Engineer: The target is a DUF1330 domain-containing protein from Acidimicrobiales: MTNSNGSGPDLHVEPTRAQIERLLGAGTEGPVTMLNLLRYKDLADYSKCPELAPEATISGREAYESYSLGVLPILAELGAEVLLFGPCHPTLIGPETEAWDDIALIRYPGVDSFISMTTSEDYLAIGGHRNAALADSRLVPTGAVAP

The starting design is a 72-residue minibinder: MHFKKFKNLKSAKFIKKQVEKVIKKISKKTKDPKKKKELKELFEEFKKELENSDDPRAVFYSFVLELHKILR

Modelled complex:
């Protein structure tokens, strides 16, 4: 089953059309910091993007590393900032089954710049690595607070 | 211990290859000699840290943050 509209509680890798429409419709102005919580597959699954598959089977974490390397130049050109990227420790407060491998915090100049990135040819050329890597994720837009 | 050592060596080999490819690609596109030098130095440091580290994931996180600083 491959329903990306949130039909399974553990499988949230891509946004739904409704979620994208809500983000655009909110009219949020100024920088947006995207909170990424990431849980990797044991083995990467390139079935939806076989053209990106490496010769050898790799882990989900390794696929995400490939994604990270591909997206960094795109983020730099866009003016986005990587504020945090590192491991998650066991969840202190939450459901017993909740576990995340890594966290990333990335601040974009605006919602429009985030959307422009995710629809660009340069991003689409490497975005399949992210899909191949993730068993589950959360992507939460947050407000930036100026110092 | 032997199993963990073998797994770390395989992971380190993969990521070293991927980093090398990305650094070469970025360096080809970069006209600034200072940035070319920084990229070369970053890759050499990455390789040294990867050889000496028990935790290649930590080395990769640091590499990502340093590469970001060069590119922005």
């Amino acid at each position: 089953m491959t329903n990306s509209n949130g039909s399974g509680p553990d499988l949230h890798v891509e946004p739904t059309r409704a979620q994208i429409e809500r983000l655009l419709g909110a009219g949020t102005e100024g920088p947006v910091t995207m909170l990424n919580l990431l849980r990797y597959k044991d083995l990467a699954d390139y079935s939806k993007c076989p053209e990106l598959a490496p010769e050898a089977t790799i882990s989900g974490r390794e696929a995400y590393e490939s994604y990270s390397l591909g997206v960094l130049p795109i983020l730099a050109e866009l003016g986005a900032e990587v504020l945090l990227f590192g491991p998650c420790h066991p969840t202190l407060i939450g459901p017993e089954t909740e576990a995340w491998d890594d966290i990333a915090l990335i601040r974009y100049p605006g919602v429009d710049s985030f959307i422009s990135m995710t629809t660009s040819e340069d991003y689409l050329a490497i975005g399949g690595h992210r899909n191949a890597a993730l068993a589950d994720s959360r992507l939460v837009p947050t407000g930036a607070v100026a110092p | 211990m032997h199993f963990k050592k073998f797994k770390n060596l395989k992971s380190a080999k993969f990521i070293k290859k991927q980093v090398e490819k990305v650094i070469k690609k970025i360096s080809k596109k970069t006209k600034d000699p200072k940035k070319k030098k920084e990229l070369k130095e970053l890759f050499e440091e990455f390789k040294k840290e990867l050889e000496n580290s028990d935790d290649p994931r930590a080395v990769f996180y640091s590499f990502v943050l340093e590469l970001h600083k060069i590119l922005r």

Where do they meet?

Analyst: On a target helix running through Arg61, Glu65, Leu69 and Leu72, and on neighbouring strands carrying Glu81, Val82, Phe85 and Asp102. The binder covers this site with its first and third helices. All structures and outcomes here are computed predictions, and none comes from an assay. Each design mutates the parent, meaning the best binder so far.

Engineer: With leucine in place of Phe60, is the binder predicted to bind more strongly?

Analyst: No, far more weakly. Phe60, on the third helix, lies against the target's Glu65, Ser68, Leu69 and Phe85, spanning helix and strand. With leucine, no reliable complex emerges, which suggests that a smaller hydrophobic side chain cannot substitute for the broad ring.

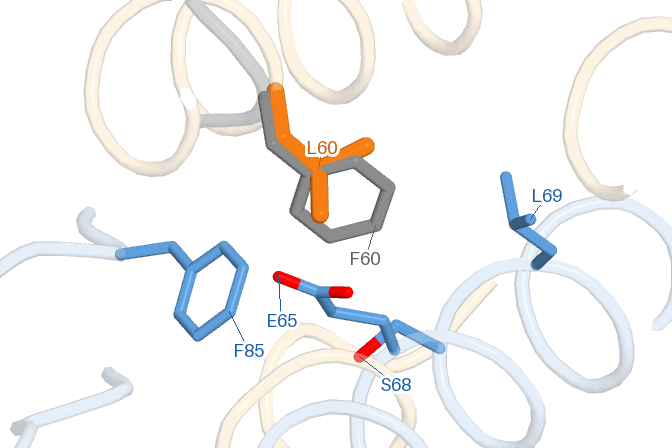
Leucine in place of Phe60, overlaid on the parent's pose by target Glu65, Ser68, Leu69 and Phe85, with the old side chain gray, the new orange and the target's residues blue. Each close-up shows one of several predicted models, with close polar atoms joined by dashes; some don't hold up in repeat predictions, and the text doesn't count them.

Engineer: How does histidine in place of Tyr61 rank against the parent?

Analyst: Above it in predicted binding, so it is carried forward. Tyrosine, on the third helix, rests on the target's Phe85, Gly86 and Pro87 and hydrogen-bonds to its Arg61 and Asp102. Histidine gives up the arginine bond but keeps that packing and the Asp102 bond. The smaller polar ring may fit more comfortably beside the aspartate.

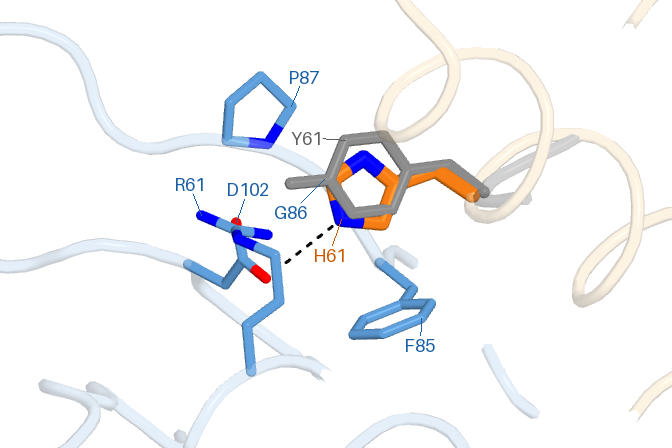
Histidine in place of Tyr61, with target Arg61, Phe85, Gly86, Pro87 and Asp102.

Engineer: Methionine in place of Phe60: stronger or weaker?

Analyst: Much weaker, as modelled. The ring's contacts around the target's Leu69 and Phe85 give way to an uncertain placement of the binder. Methionine is long and flexible, yet fails as leucine does, so flat aromatic shape probably matters.

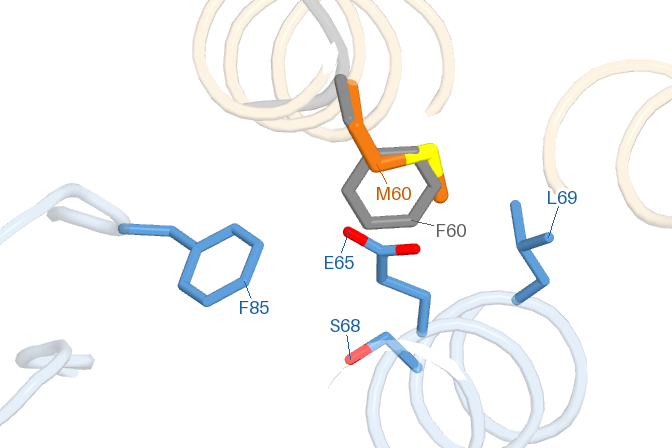
Methionine in place of Phe60, with target Glu65, Ser68, Leu69 and Phe85.

Engineer: Is isoleucine in place of Gln18 an upgrade?

Analyst: Yes, a predicted upgrade, and it becomes the parent. Glutamine, on the first helix, only grazes the target's Ser66 and Leu69, whereas isoleucine settles against Glu65 and Leu69. A nonpolar side chain plausibly covers that leucine better, even though the binder's Val19 and Ile26 lose touch with target Leu69 and Pro73, respectively.

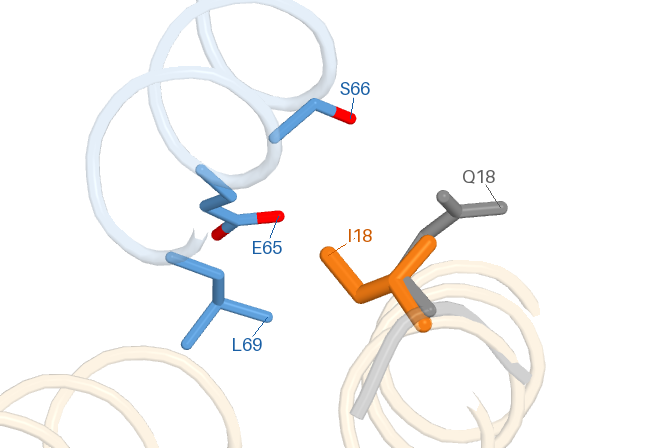
Isoleucine in place of Gln18, with target Glu65, Ser66 and Leu69.

Engineer: Is valine in place of the binder's Leu65 going to bind worse?

Analyst: Yes, it is expected to be worse. This third-helix leucine brushes the target's Val82 and Phe85, while valine just reaches Phe85. The binder's His68 also loses a hydrogen bond to target Glu81. Valine's shorter reach and poorer suitability for helices could both contribute.

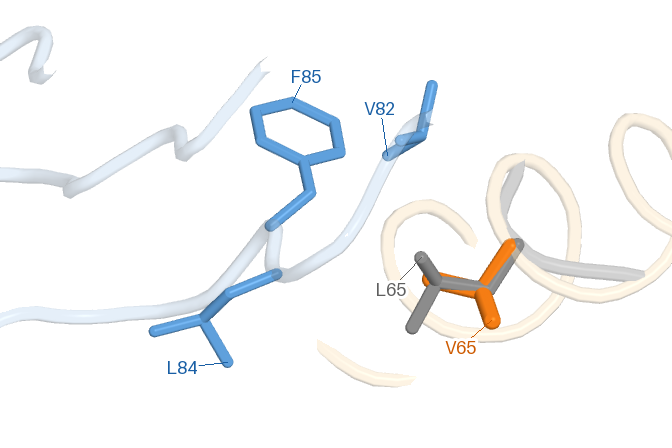
Valine in place of binder Leu65, with target Val82, Leu84 and Phe85.

Engineer: Does glutamate in place of Ser11 strengthen, weaken or preserve binding?

Analyst: It preserves it, by this estimate, and the parent stays. Serine, on the first helix, has no lasting target contact. Glutamate brings a negative charge near the target's Glu65 without evident cost, perhaps because water screens the repulsion.

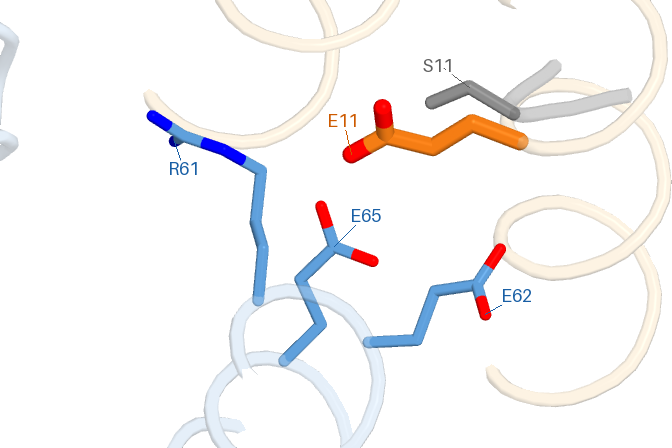
Glutamate in place of Ser11, with target Arg61, Glu62 and Glu65.

Engineer: Take lysine in place of both Phe14 and Phe60, tyrosine in place of Leu65 and leucine in place of Arg72. Is predicted binding stronger?

Analyst: No, far weaker, and the binder shifts. Lys14 loses the first-helix ring's packing on target Ile58 and Glu62. Lys60 hydrogen-bonds to target Ser66 and touches Leu69, but leaves Phe85. Tyr65 finds no stable partner, and the binder's new Leu72 trades the salt bridge with target Glu81 for packing on Val82, Leu83 and Leu84. Losing the ring at 60 is a likely cause, though no mutation is isolated here.

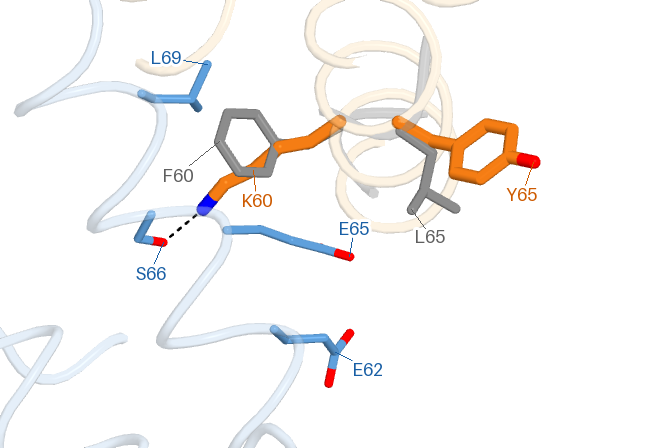
Lysine in place of Phe60 and tyrosine in place of Leu65, with the old binder overlaid on the new pose, near target Glu62, Glu65, Ser66 and Leu69.

Engineer: Where does valine in place of Arg57 rank?

Analyst: Far below the parent in the predictions. Arg57, on the third helix, packs against the target's Arg61 despite their shared positive charge. Valine removes that repulsion, yet leaves no dependable docked arrangement. The long side chain's packing may outweigh its charge, or valine may unsettle the helix.

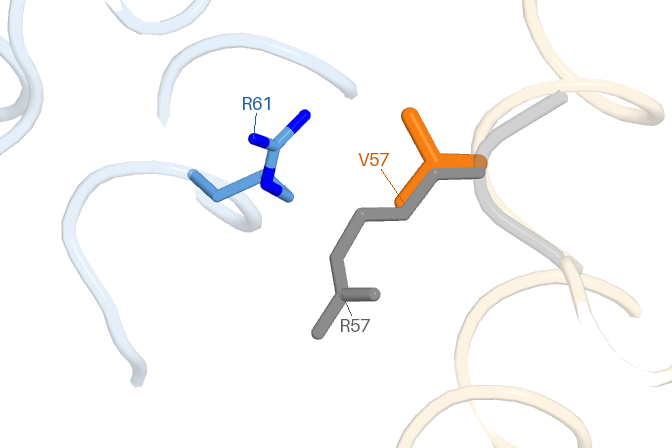
Valine in place of Arg57, overlaid on the parent's pose beside target Arg61.

Engineer: Stronger or weaker with serine in place of Leu71?

Analyst: Weaker, in the model. Near the end of the third helix, Leu71 covers the target's Leu72 and Pro73. Serine only skims target Ala76, and is presumably too small and polar for this hydrophobic patch.

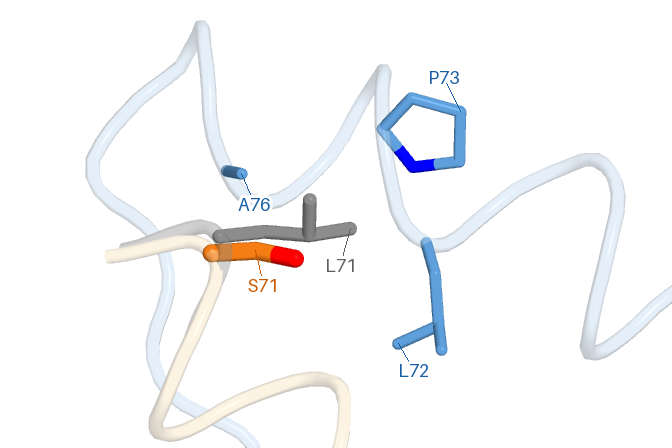
Serine in place of Leu71, with target Leu72, Pro73 and Ala76.

Engineer: Is proline in place of Leu71 an upgrade?

Analyst: No, a large predicted downgrade, with no convincing bound position. Besides removing leucine's packing on target Leu72 and Pro73, proline cannot donate a backbone hydrogen bond. Distortion of the helix end could explain why it fares worse than serine.

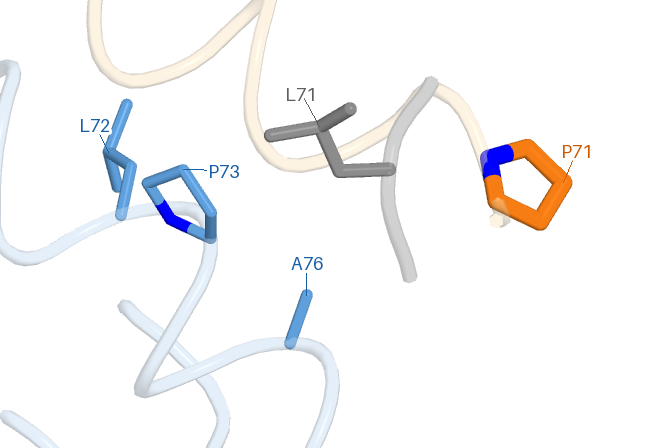
Proline in place of Leu71, overlaid on the parent's pose by target Leu72, Pro73 and Ala76.

Engineer: Will phenylalanine in place of His68 bind worse?

Analyst: No, about equally as computed, so the parent stays. Histidine, on the third helix, packs on the target's Glu81 and Val82, hydrogen-bonding to Glu81 and the Val82 backbone. Phenylalanine loses those bonds but extends the packing to target Leu72, Leu75 and Ala76. The exchange seems to balance.

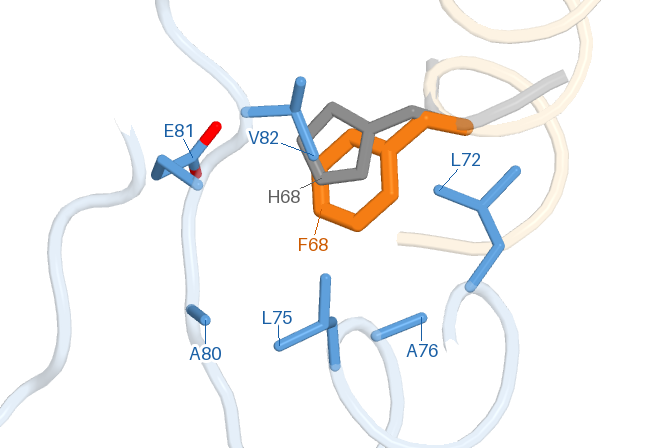
Phenylalanine in place of His68, with target Leu72, Leu75, Ala76, Ala80, Glu81 and Val82.

Engineer: What is your estimate for serine in place of Thr30?

Analyst: Predicted binding is preserved, and the parent is unchanged. Neither residue holds a target contact from this loop, so the conservative swap probably goes unnoticed at the interface.

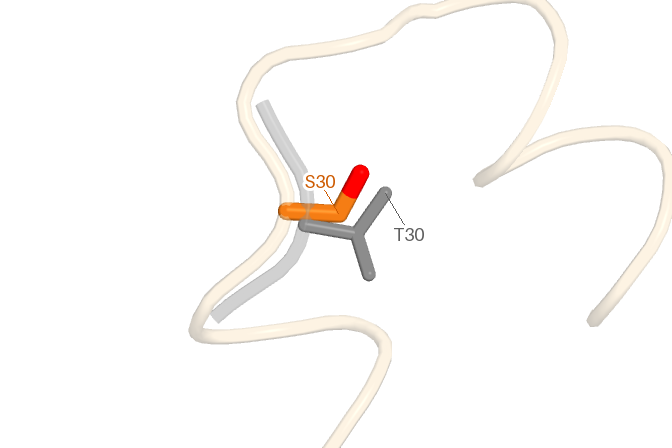
Serine in place of Thr30, with no target residue close enough to draw.

Engineer: Now take glutamate in place of Ser11, leucine in place of Phe46, phenylalanine in place of His68 and lysine in place of Arg72. Is that predicted to bind more strongly?

Analyst: Yes, more strongly, and all four are carried forward. Glu11 now packs against target Glu65 despite their like charges. Phe68 again swaps hydrogen bonds for wider hydrophobic contact, and Lys72 keeps the salt bridge to target Glu81. Position 46, on the second helix, stays off the interface. Glu11 and Phe68 are each neutral alone and the other two are not isolated, so the gain cannot be assigned to any one.

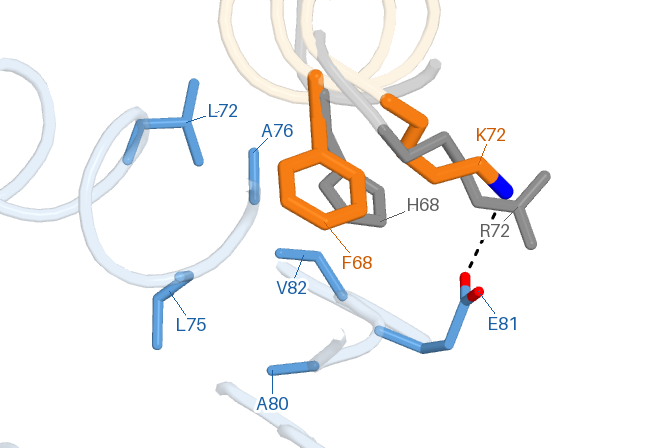
Phenylalanine in place of His68 and lysine in place of Arg72, with target Leu72, Leu75, Ala76, Ala80, Glu81 and Val82.

Engineer: How does lysine in place of Phe60 rank by itself?

Analyst: Far below the parent in predicted binding. The binder sits differently, and the ring's packing gives way to glancing contact with target Glu65, Ser66 and Leu69. The nearby glutamate apparently cannot compensate for putting a charge where the ring meets target Leu69 and Phe85.

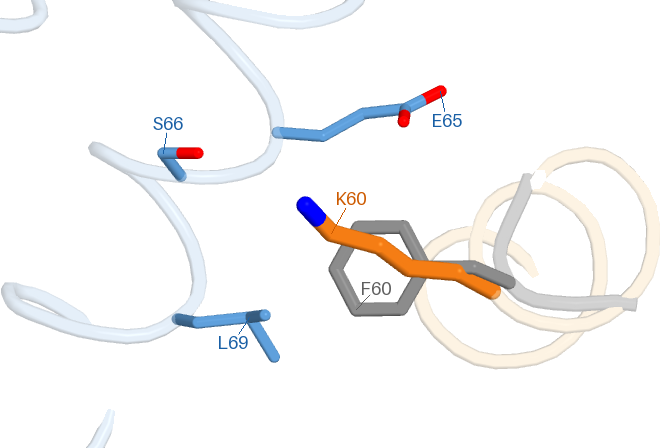
Lysine in place of Phe60, with the old binder overlaid on the new pose, near target Glu65, Ser66 and Leu69.

Engineer: Stronger or weaker with glutamine in place of Lys10, leucine in place of Ile18, and methionine in place of both Arg57 and Leu67?

Analyst: The prediction is much weaker. Leu18 still packs on target Glu65 and Leu69, and Met57 on target Arg61. But Gln10 loses a faint contact with target Glu62, and Met67 loosens the third helix's hold on target Leu72. The first helix also rearranges its contacts, with Phe14 leaving target Ile58 and Ile15 leaving target Glu65. These modest changes don't clearly explain so large a drop.

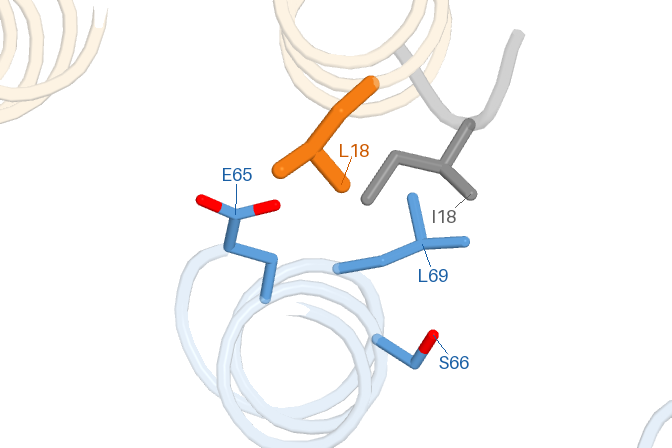
Leucine in place of Ile18, with target Glu65, Ser66 and Leu69.

Engineer: Is it an upgrade to put leucine in place of Lys10, asparagine in place of both Phe14 and His61, and methionine in place of Leu67?

Analyst: No, a steep downgrade, as modelled. Asn14 hydrogen-bonds to target Glu65 but abandons Ile58 and Glu62. Asn61 keeps target Phe85 while losing Gly86, Pro87 and the Asp102 bond. Leu10 makes no lasting contact, Met67 scarcely reaches target Leu72, and the binder's Phe60 slips off target Glu65. Removing two rings plausibly hurts, though the blame cannot be divided.

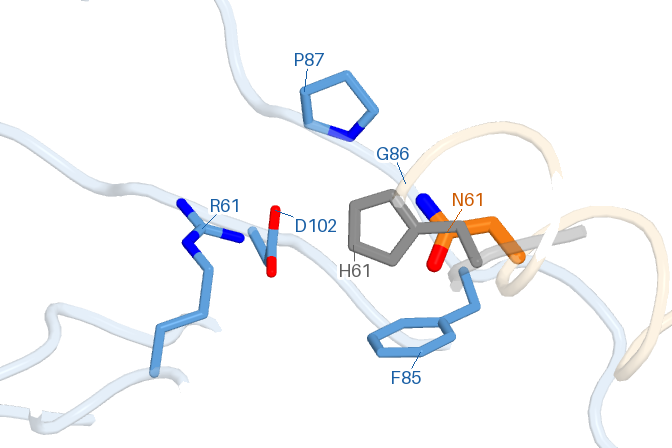
Asparagine in place of His61, with target Arg61, Phe85, Gly86, Pro87 and Asp102.

Engineer: Will it bind worse with leucine in place of Ile15, aspartate in place of Phe63, alanine in place of Phe68 and phenylalanine in place of Leu71?

Analyst: Yes, far worse by prediction, with no trustworthy complex to inspect. In the parent, Ile15 meets target Glu65, Phe63 meets target Leu69, and Phe68 and Leu71 flank target Leu72. Aspartate puts charge at a hydrophobic contact and alanine removes a broad ring. Either might be costly, but the other two mutations cannot be excluded.

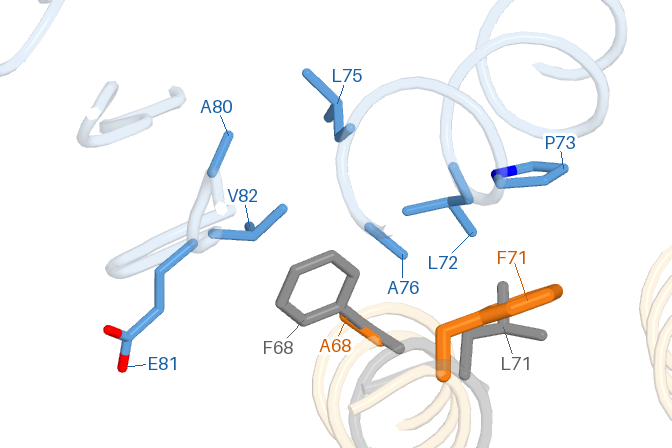
Alanine in place of Phe68 and phenylalanine in place of Leu71, overlaid on the parent's pose by target Leu72, Pro73, Leu75, Ala76, Glu81 and Val82.

Engineer: Which design is best overall?

Analyst: The one carrying Glu11, Ile18, Leu46, His61, Phe68 and Lys72. Its predicted binding is far better than the start's, and its interface is modelled with confidence: MHFKKFKNLKEAKFIKKIVEKVIKKISKKTKDPKKKKELKELFEELKKELENSDDPRAVFHSFVLELFKILK

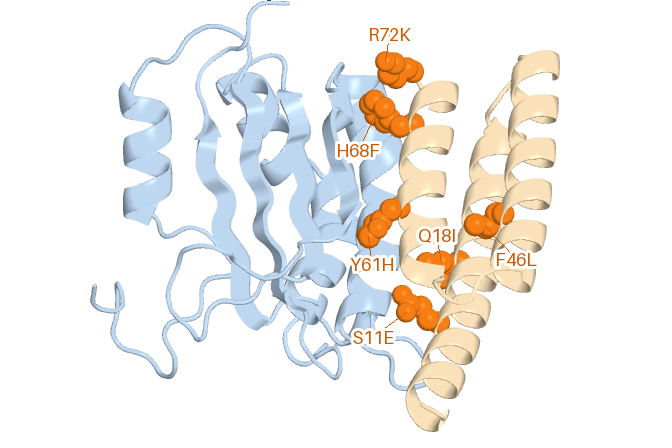
The final complex, with the target pale blue, the binder pale orange and side chains that differ from the start as orange spheres.

Engineer: So what does this target want from a binder?

Analyst: The predictions favor hydrophobic cover along its helix, anchored by the binder's Phe60 between target Leu69 and Phe85. They favor binder Ile18 against target Leu69, Leu71 over target Leu72 and Pro73, and Leu65 near target Val82. The binder's Phe14, Phe63 and Leu67 add packing, though their individual importance is unresolved.

Around that core, they favor histidine at binder position 61, bonding to target Asp102, and the long Arg57 beside target Arg61. Position 68 accepts histidine or phenylalanine, and each successive parent keeps a positive residue at 72 facing target Glu81. They argue against replacing the ring at 60 with leucine, methionine or lysine, shortening 57 or 65 to valine, and putting serine or proline at 71.